Biochemist: What surface does this 74-residue minibinder cover on its target, a toxin from Comamonadaceae?

The target, possibly one domain of the toxin: MAVAPGIKPRGLMPAADETDLTCAYNAHVKAPKLFNWSPEKNQLLLRERGISFERIVFEIASGNELAVLEHPNQDSYPGQKISMVQVDEYVYAVPFIETETELFLKTIIPSRKATRQYRR

The starting binder: SEAKLIRENFLRSLAGILDNAPTREEAARIVIREMRELGLTFNDYLEVEDRAYEIDPPFADTLEDVFMEHFDEF

Co-folded model of the target and the binder:
């Protein structure tokens, strides 16, 4: 039976490029990049601040990323952004570097300013 | 302890730093630089931010903005 209209057959070569994979995930949804971080920093955050990058990723996936801001000093920190993530009653600033393949989370900072401004 | 005294003396200096700097941004940069030179920790920064808020809430907001440029150092 012929493949239904609108479905791209798998048998077409050469190897699918990244655009084909993006289309398979729905072109209207931004394709997720992998999260990464320093395991040593994650342990420090758990020990000293009671919060982990895994919790941040969970809250982002749960729809609790309230804003993403550019780092105000792009000369010193090109490509660095700050995700504002609500965890329970607080909003955390989560600086990260976005590359072509990943979001590298750098730290987790409780923010009085963001809690006042964004908390739902 | 000596570390606790260093932290307490620094907390008392915040109002003077704010008063003597030409802008809140410059005061905040002085605070961050001096915390690094004194070896103060992230938990010390949270106390510094709390004290800055008691002194002048816009100063505390500015301090947080500057801290975001330097978080790797703490």
């Amino acid at each position: 039976m012929a493949v239904a209209p609108g479905i791209k057959p798998r048998g077409l070569m050469p190897a699918a490029d990244e655009t084909d994979l993006t289309c398979a995930y729905n072109a209207h949804v931004k394709a997720p990049k992998l999260f990464n971080w320093s395991p040593e920093k994650n342990q420090l955050l758990l020990r000293e601040r009671g919060i982990s990058f895994e919790r941040i990723v969970f809250e982002i996936a749960s729809g609790n990323e309230l804003a993403v801001l550019e780092h105000p000093n792009q000369d010193s920190y090109p490509g660095q952004k700050i995700s504002m993530v609500q965890v329970d009653e607080y909003v955390y600033a989560v600086p990260f570097i976005e590359t072509e393949t990943e979001l590298f989370l750098k730290t987790i900072i409780p923010s009085r300013k963001a809690t006042r401004q964004y908390r739902r | 302890s000596e570390a606790k005294l260093i932290r307490e003396n620094f907390l008392r200096s915040l109002a003077g730093i704010l008063d003597n700097a030409p802008t809140r941004e410059e005061a905040a940069r002085i605070v961050i630089r001096e915390m690094r030179e004194l070896g103060l920790t992230f938990n010390d920064y949270l106390e510094v931010e709390d004290r800055a808020y008691e002194i002048d809430p816009p100063f505390a907001d500015t301090l947080e903005d500057v801290f975001m440029e330097h978080f790797d150092e703490f």

Structural biologist: Binder helices 3 and 4 cover a hydrophobic patch around target Pro95 and Ile109, bordered by the basic Arg49, Lys106, Arg112, Lys113 and Arg116. All structures and substitution effects here come from computational prediction, not measurement. Each variant is compared with the incumbent, the best design so far.

Biochemist: Binder Asp50, in helix 3, forms a salt bridge with target Arg112. Would you call D50A a stronger or weaker binder?

Structural biologist: Neither; predicted binding is comparable, so the starting design stays. Alanine hardly reaches Arg112, which suggests the bridge is dispensable here.

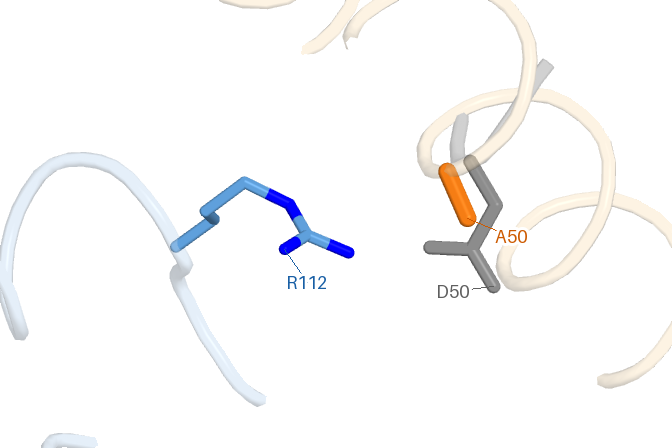
D50A beside target Arg112, with the old side chain gray, the new one orange and target residues blue. Throughout, dashed lines are the polar contacts of just the one model drawn; the discussion ignores those that don't recur across predictions.

Biochemist: Binder Glu64, in helix 4, hydrogen-bonds to target Ser111 and the Arg112 backbone. Does E64K reduce affinity?

Structural biologist: Yes, predicted affinity falls sharply. The variant cannot be placed reliably, so its contacts are unknown. Lysine probably cannot replace the hydrogen-bond acceptor, and it brings positive charge to a basic surface.

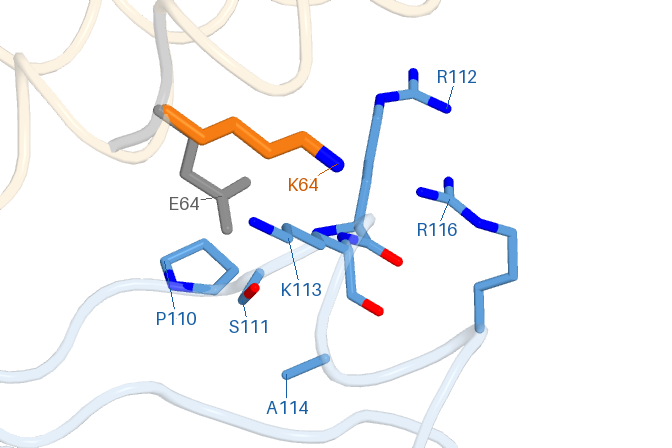
E64K laid onto the earlier design's pose, near target Ser111, Arg112 and Lys113.

Biochemist: Binder Pro57, in helix 4, has no consistent target contact. Is binding diminished in P57E?

Structural biologist: No, it is predicted to be enhanced, and this becomes the incumbent. Glutamate pairs with target Arg116, a salt bridge that likely outweighs binder Phe42 losing touch with target Pro110.

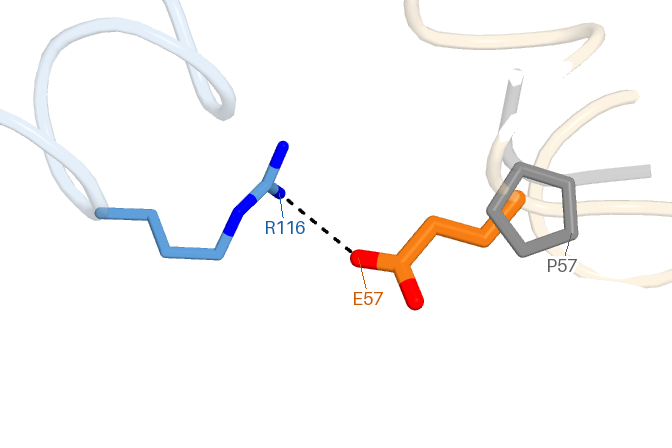
P57E with target Arg116.

Biochemist: Binder Asp72, in helix 4, rests against target Tyr77 and pairs with Lys106. Should D72F keep, gain or lose binding?

Structural biologist: It is expected to lose binding. The ring meets target Tyr77 and Gln80, but that apparently cannot repay the lost salt bridge and binder Phe71's lost contact with target Ile109.

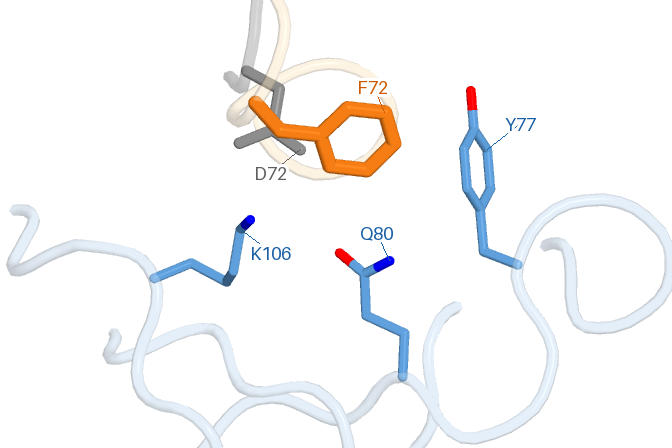
D72F with target Tyr77, Gln80 and Lys106.

Biochemist: Binder Phe42, in helix 3, lies against target Arg49 and Ile109. After F42E, does the binder attach better?

Structural biologist: Yes, it is predicted to, and Glu42 is carried forward. It forms salt bridges with target Lys41 and Arg49 and a hydrogen bond to Thr107, so this site seems to suit a polar group. Binder Asn43 and Leu46 also gain contacts with target Arg49.

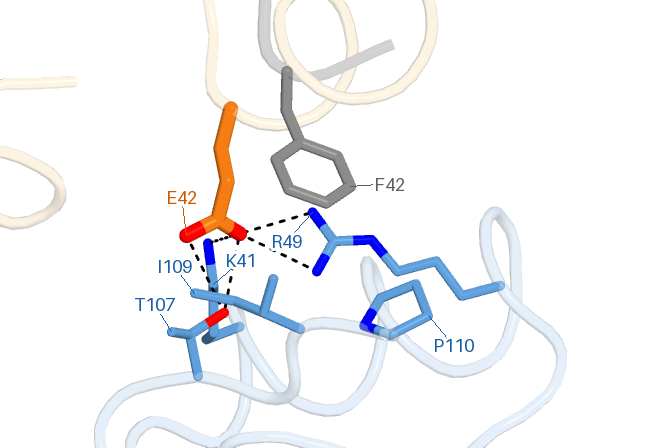
F42E with target Lys41, Arg49, Thr107 and Ile109.

Biochemist: In binder helix 3, Asn43 hydrogen-bonds to target Arg49 and Tyr53 leans on target Arg112. Is N43D+Y53F better, worse or the same?

Structural biologist: Better in predicted binding, and both are kept. Asp43 forms a salt bridge with target Arg49 despite the nearby acidic Glu48, Phe53 keeps the packing, and binder Glu49 now pairs with target Arg112. The added bridges may explain it, but neither substitution can be credited alone.

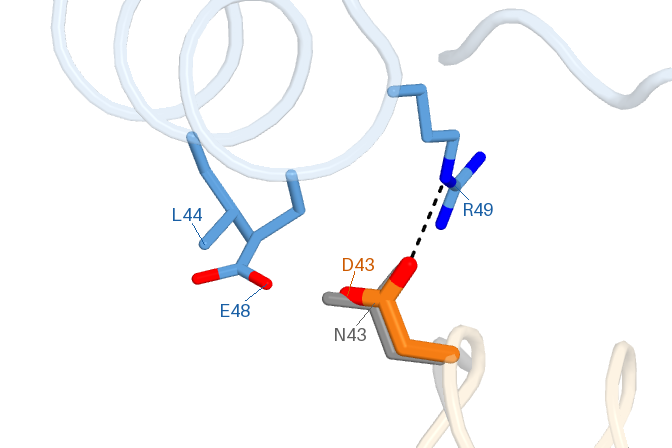
N43D with target Leu44, Glu48 and Arg49.

Biochemist: Binder Ala15, in helix 1, has no stable target contact, while Glu49, in helix 3, has that bridge to target Arg112. Would A15M+E49F bind more strongly or weakly?

Structural biologist: Far more weakly, by prediction. Phe49 lies against Arg112 without the bridge, and Met15 gains no stable contact. The ring may suit this polar site poorly, or methionine may disturb the binder's fold; the contacts don't explain so large a loss.

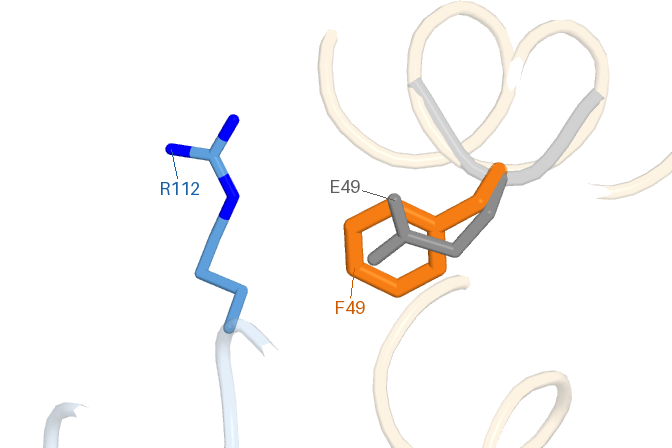
E49F with target Arg112.

Biochemist: Binder Asp43 pairs with target Arg49, and binder Glu49 with target Arg112. Does D43E+E49K reduce affinity?

Structural biologist: No, computed affinity is about the same, and the incumbent stays. Glu43 keeps its bridge, while Lys49 instead hydrogen-bonds to the backbone of target Pro110. Helix 4 packing shifts too, and the gains and losses may cancel.

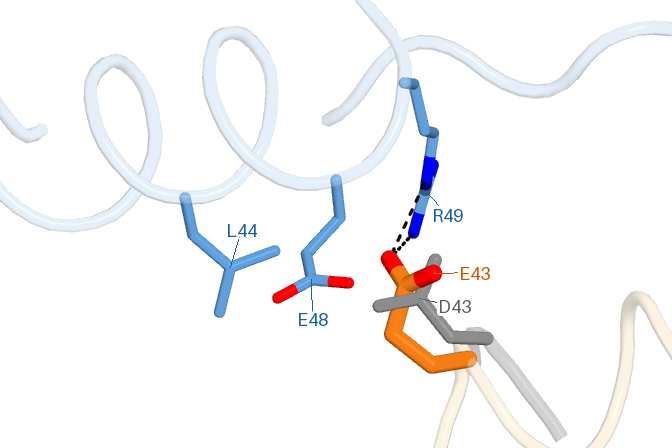
D43E with target Leu44, Glu48 and Arg49.

Biochemist: Binder Glu42 bridges target Lys41 and Arg49, and binder Phe53 rests on target Arg112. Is binding diminished in E42Q+F53D?

Structural biologist: Yes, modelled binding is diminished. Gln42 hydrogen-bonds to target Lys41, Arg49 and Thr107. Asp53 pairs with Arg112 while binder Glu49 loses that pairing, so the ring may be given up for no net bridge, though the two substitutions aren't separated.

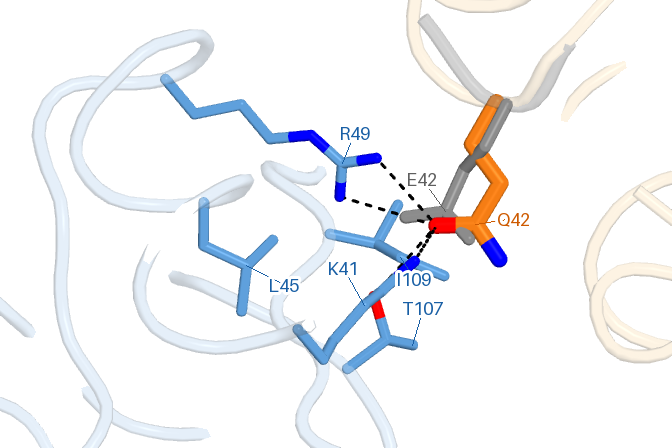
E42Q with target Lys41, Arg49 and Thr107.

Biochemist: Binder Phe67, in helix 4, sits against target Ile109. Is F67R expected to keep, gain or lose binding?

Structural biologist: It is expected to lose a great deal. Arginine only grazes Ile109, and a new hydrogen bond from binder Glu73 to target Tyr77 doesn't compensate. This hydrophobic spot probably needs a large nonpolar partner.

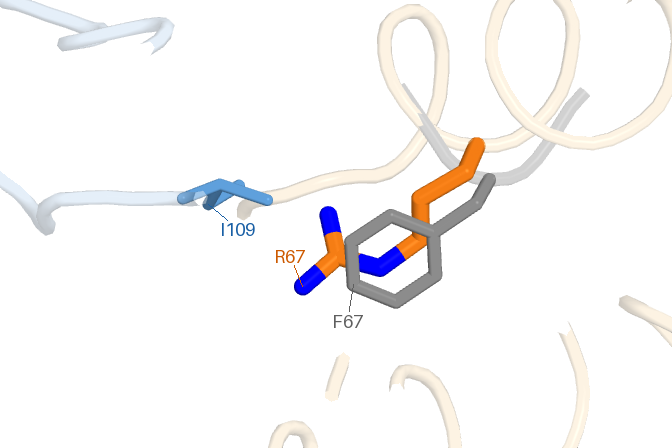
F67R with target Ile109.

Biochemist: Binder Glu34, in helix 2, has no persistent target contact, and Phe53 still lies on target Arg112. Does E34K+F53D attach better?

Structural biologist: No, it is predicted to attach less well. Lys34 finds no lasting partner, and Asp53 again takes the Arg112 bridge from binder Glu49. Two losses sharing F53D cast suspicion on it, although it never appears alone.

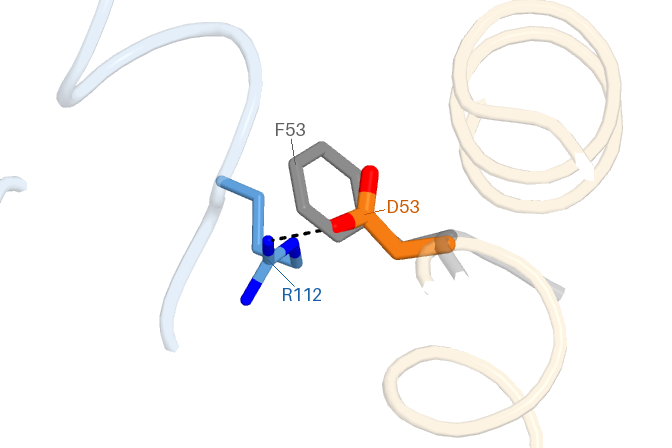
F53D with target Arg112.

Biochemist: Binder Glu49 pairs with target Arg112, and binder Phe71, in helix 4, touches target His71, Pro95, Lys106, Thr107 and Ile109. Is E49R+F71Y better than the incumbent, worse or the same?

Structural biologist: Its predicted binding is better, making it the incumbent. Binder Arg49 hydrogen-bonds to the target's Pro110 backbone and lies against Arg112 despite their like charges. Tyr71 keeps the Pro95 and Lys106 contacts and hydrogen-bonds to target Gln80, while binder Glu64 gains bonds to the backbone of target Arg112 and Lys113. These hydrogen bonds plausibly help, but the credit belongs to the pair.

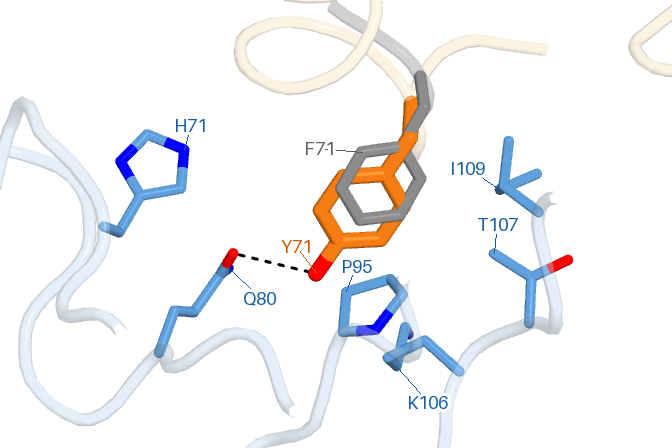
F71Y with target His71, Gln80, Pro95 and Lys106.

Biochemist: Binder Glu64 now holds target Ser111 and that backbone, and binder Tyr71 holds target Gln80. Would E64G+Y71W make a stronger or weaker binder?

Structural biologist: A much weaker one, as modelled. Gly64 makes no steady contact, Trp71 touches Gln80 without the hydrogen bond, and binder Asp72 loses its bridge to target Lys106. Losing Glu64 would fit the E64K result, and glycine tends to destabilize helices, but tryptophan's bulk may contribute.

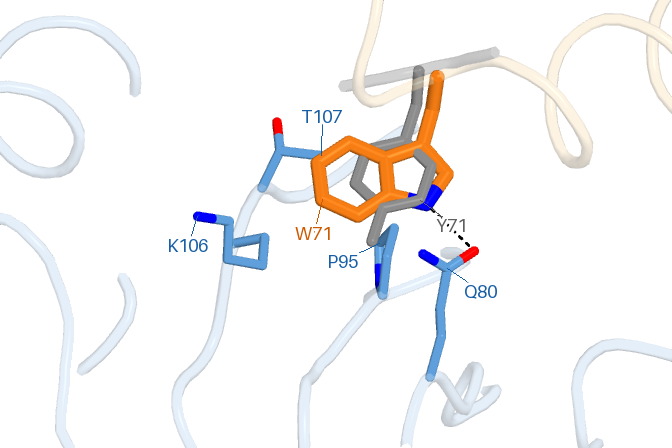
Y71W with target Gln80, Pro95, Lys106 and Thr107.

Biochemist: Binder Glu42 pairs with target Lys41 and Arg49; binder Asp61, in helix 4, touches target Lys113 and pairs with Arg116. Does E42Q+D61N reduce affinity?

Structural biologist: No, predicted affinity is about level, so the incumbent remains. Both amides replace salt bridges with hydrogen bonds to the same partners, suggesting that charge is optional at these positions. That also points further toward F53D in the earlier E42Q+F53D loss.

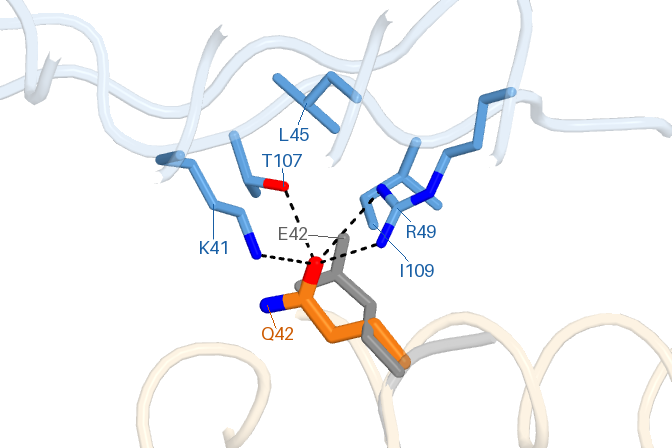
E42Q with target Lys41, Leu45, Arg49 and Thr107.

Biochemist: Besides its bridges, binder Glu42 hydrogen-bonds to target Thr107, and binder Phe67 covers target Ile109. Is binding diminished in E42W+F67V?

Structural biologist: Yes, greatly, in the prediction. Trp42 lies against target Arg49, Ile109 and Pro110 without those polar bonds, Val67 scarcely reaches Ile109, and binder Asp43 loses its bridge. The backbone of binder Phe74 takes over Glu42's polar partners, suggesting a rearranged interface. Either substitution could be responsible.

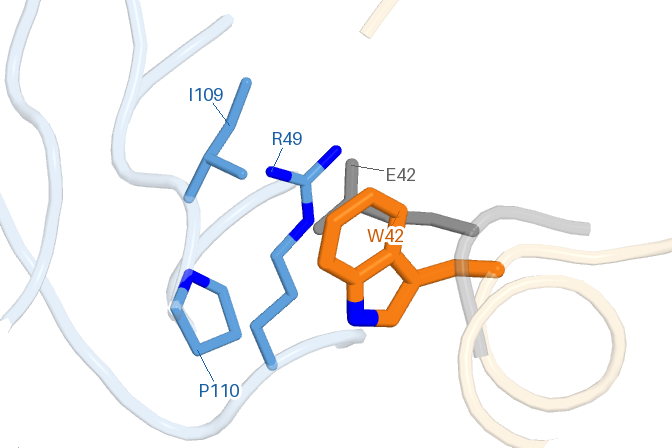
E42W with target Arg49, Ile109 and Pro110, the old binder laid onto the new pose.

Biochemist: Binder Asp50 still pairs with target Arg112. Should D50Q keep, gain or lose binding?

Structural biologist: It is expected to lose binding. Glutamine makes a hydrogen bond to Arg112 in place of the bridge. Since alanine is tolerated in the starting design, lost charge alone doesn't explain this; perhaps the acid matters more now that its binder neighbour is Arg49.

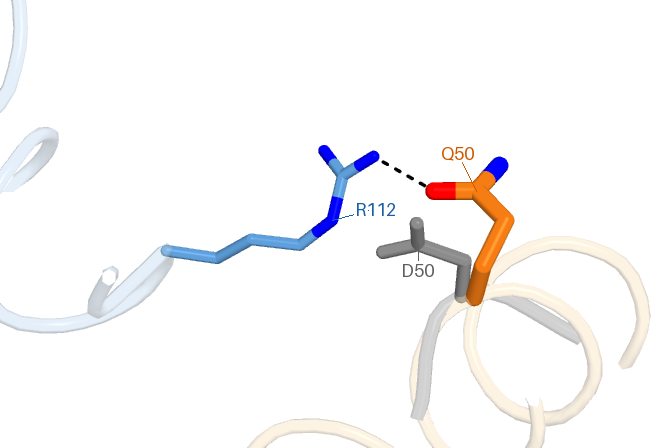
D50Q with target Arg112.

Biochemist: Binder Glu64 bonds to target Ser111 and the adjoining backbone, and binder Tyr71 to target Gln80. After E64D+Y71V, does the binder attach better?

Structural biologist: No, it is computed to attach less well. Asp64 just brushes Ser111, apparently too short for the hydrogen bonds. Val71 touches target Pro95 and Ile109 but gives up Gln80 and Lys106, so both substitutions may cost something.

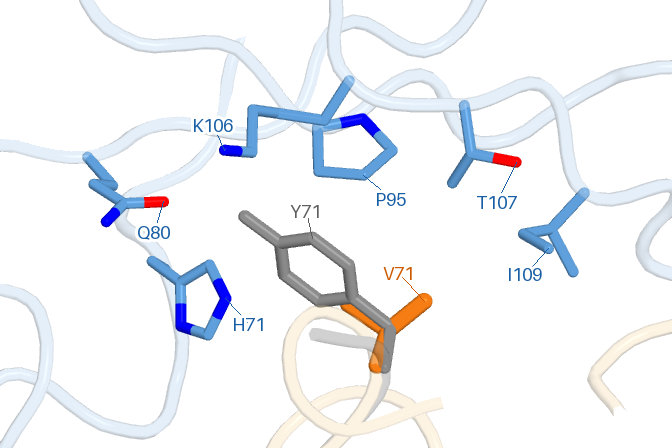
Y71V with target Gln80, Pro95, Lys106 and Ile109.

Biochemist: Which design is best overall?

Structural biologist: The incumbent carrying F42E+N43D+E49R+Y53F+P57E+F71Y. It is predicted to bind far better than the start, with a confidently modelled interface.

Its sequence: SEAKLIRENFLRSLAGILDNAPTREEAARIVIREMRELGLTEDDYLEVRDRAFEIDEPFADTLEDVFMEHYDEF

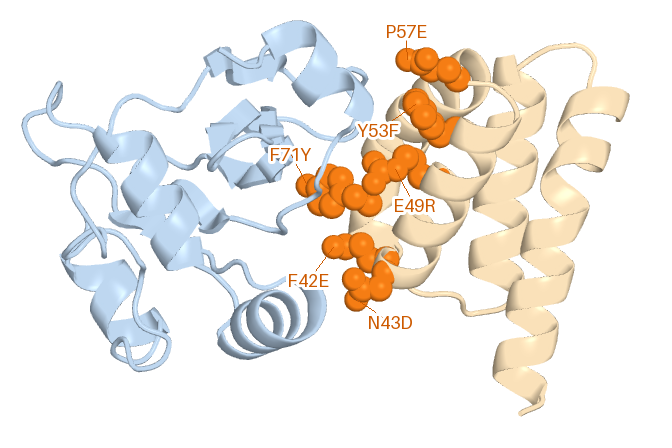
The whole final complex, with the target pale blue, the binder pale orange and side chains that differ from the start as orange spheres.

Biochemist: What does this target want from a binder?

Structural biologist: The predictions favor a hydrophobic centre surrounded by acids and hydrogen-bonding groups. On binder helix 4, that means a large nonpolar residue at 67 for target Ile109, a glutamate at 64 to reach target Ser111 and the adjoining backbone, and acids at 57 and 72 for target Arg116 and Lys106. On helix 3, they favor glutamate, or perhaps glutamine, at 42 for target Lys41, Arg49 and Thr107, and in the final design aspartate at 50 for target Arg112. Binder Asp43 with Phe53, and binder Arg49 with Tyr71, are supported as pairs.

They disfavor arginine at binder position 67, lysine at 64 and aromatic rings in place of the acids at 42 and 72. Paired substitutions also caution against shorter side chains at 64 or 67, phenylalanine at 49 and aspartate at 53, so even this basic surface may not reward every added acid.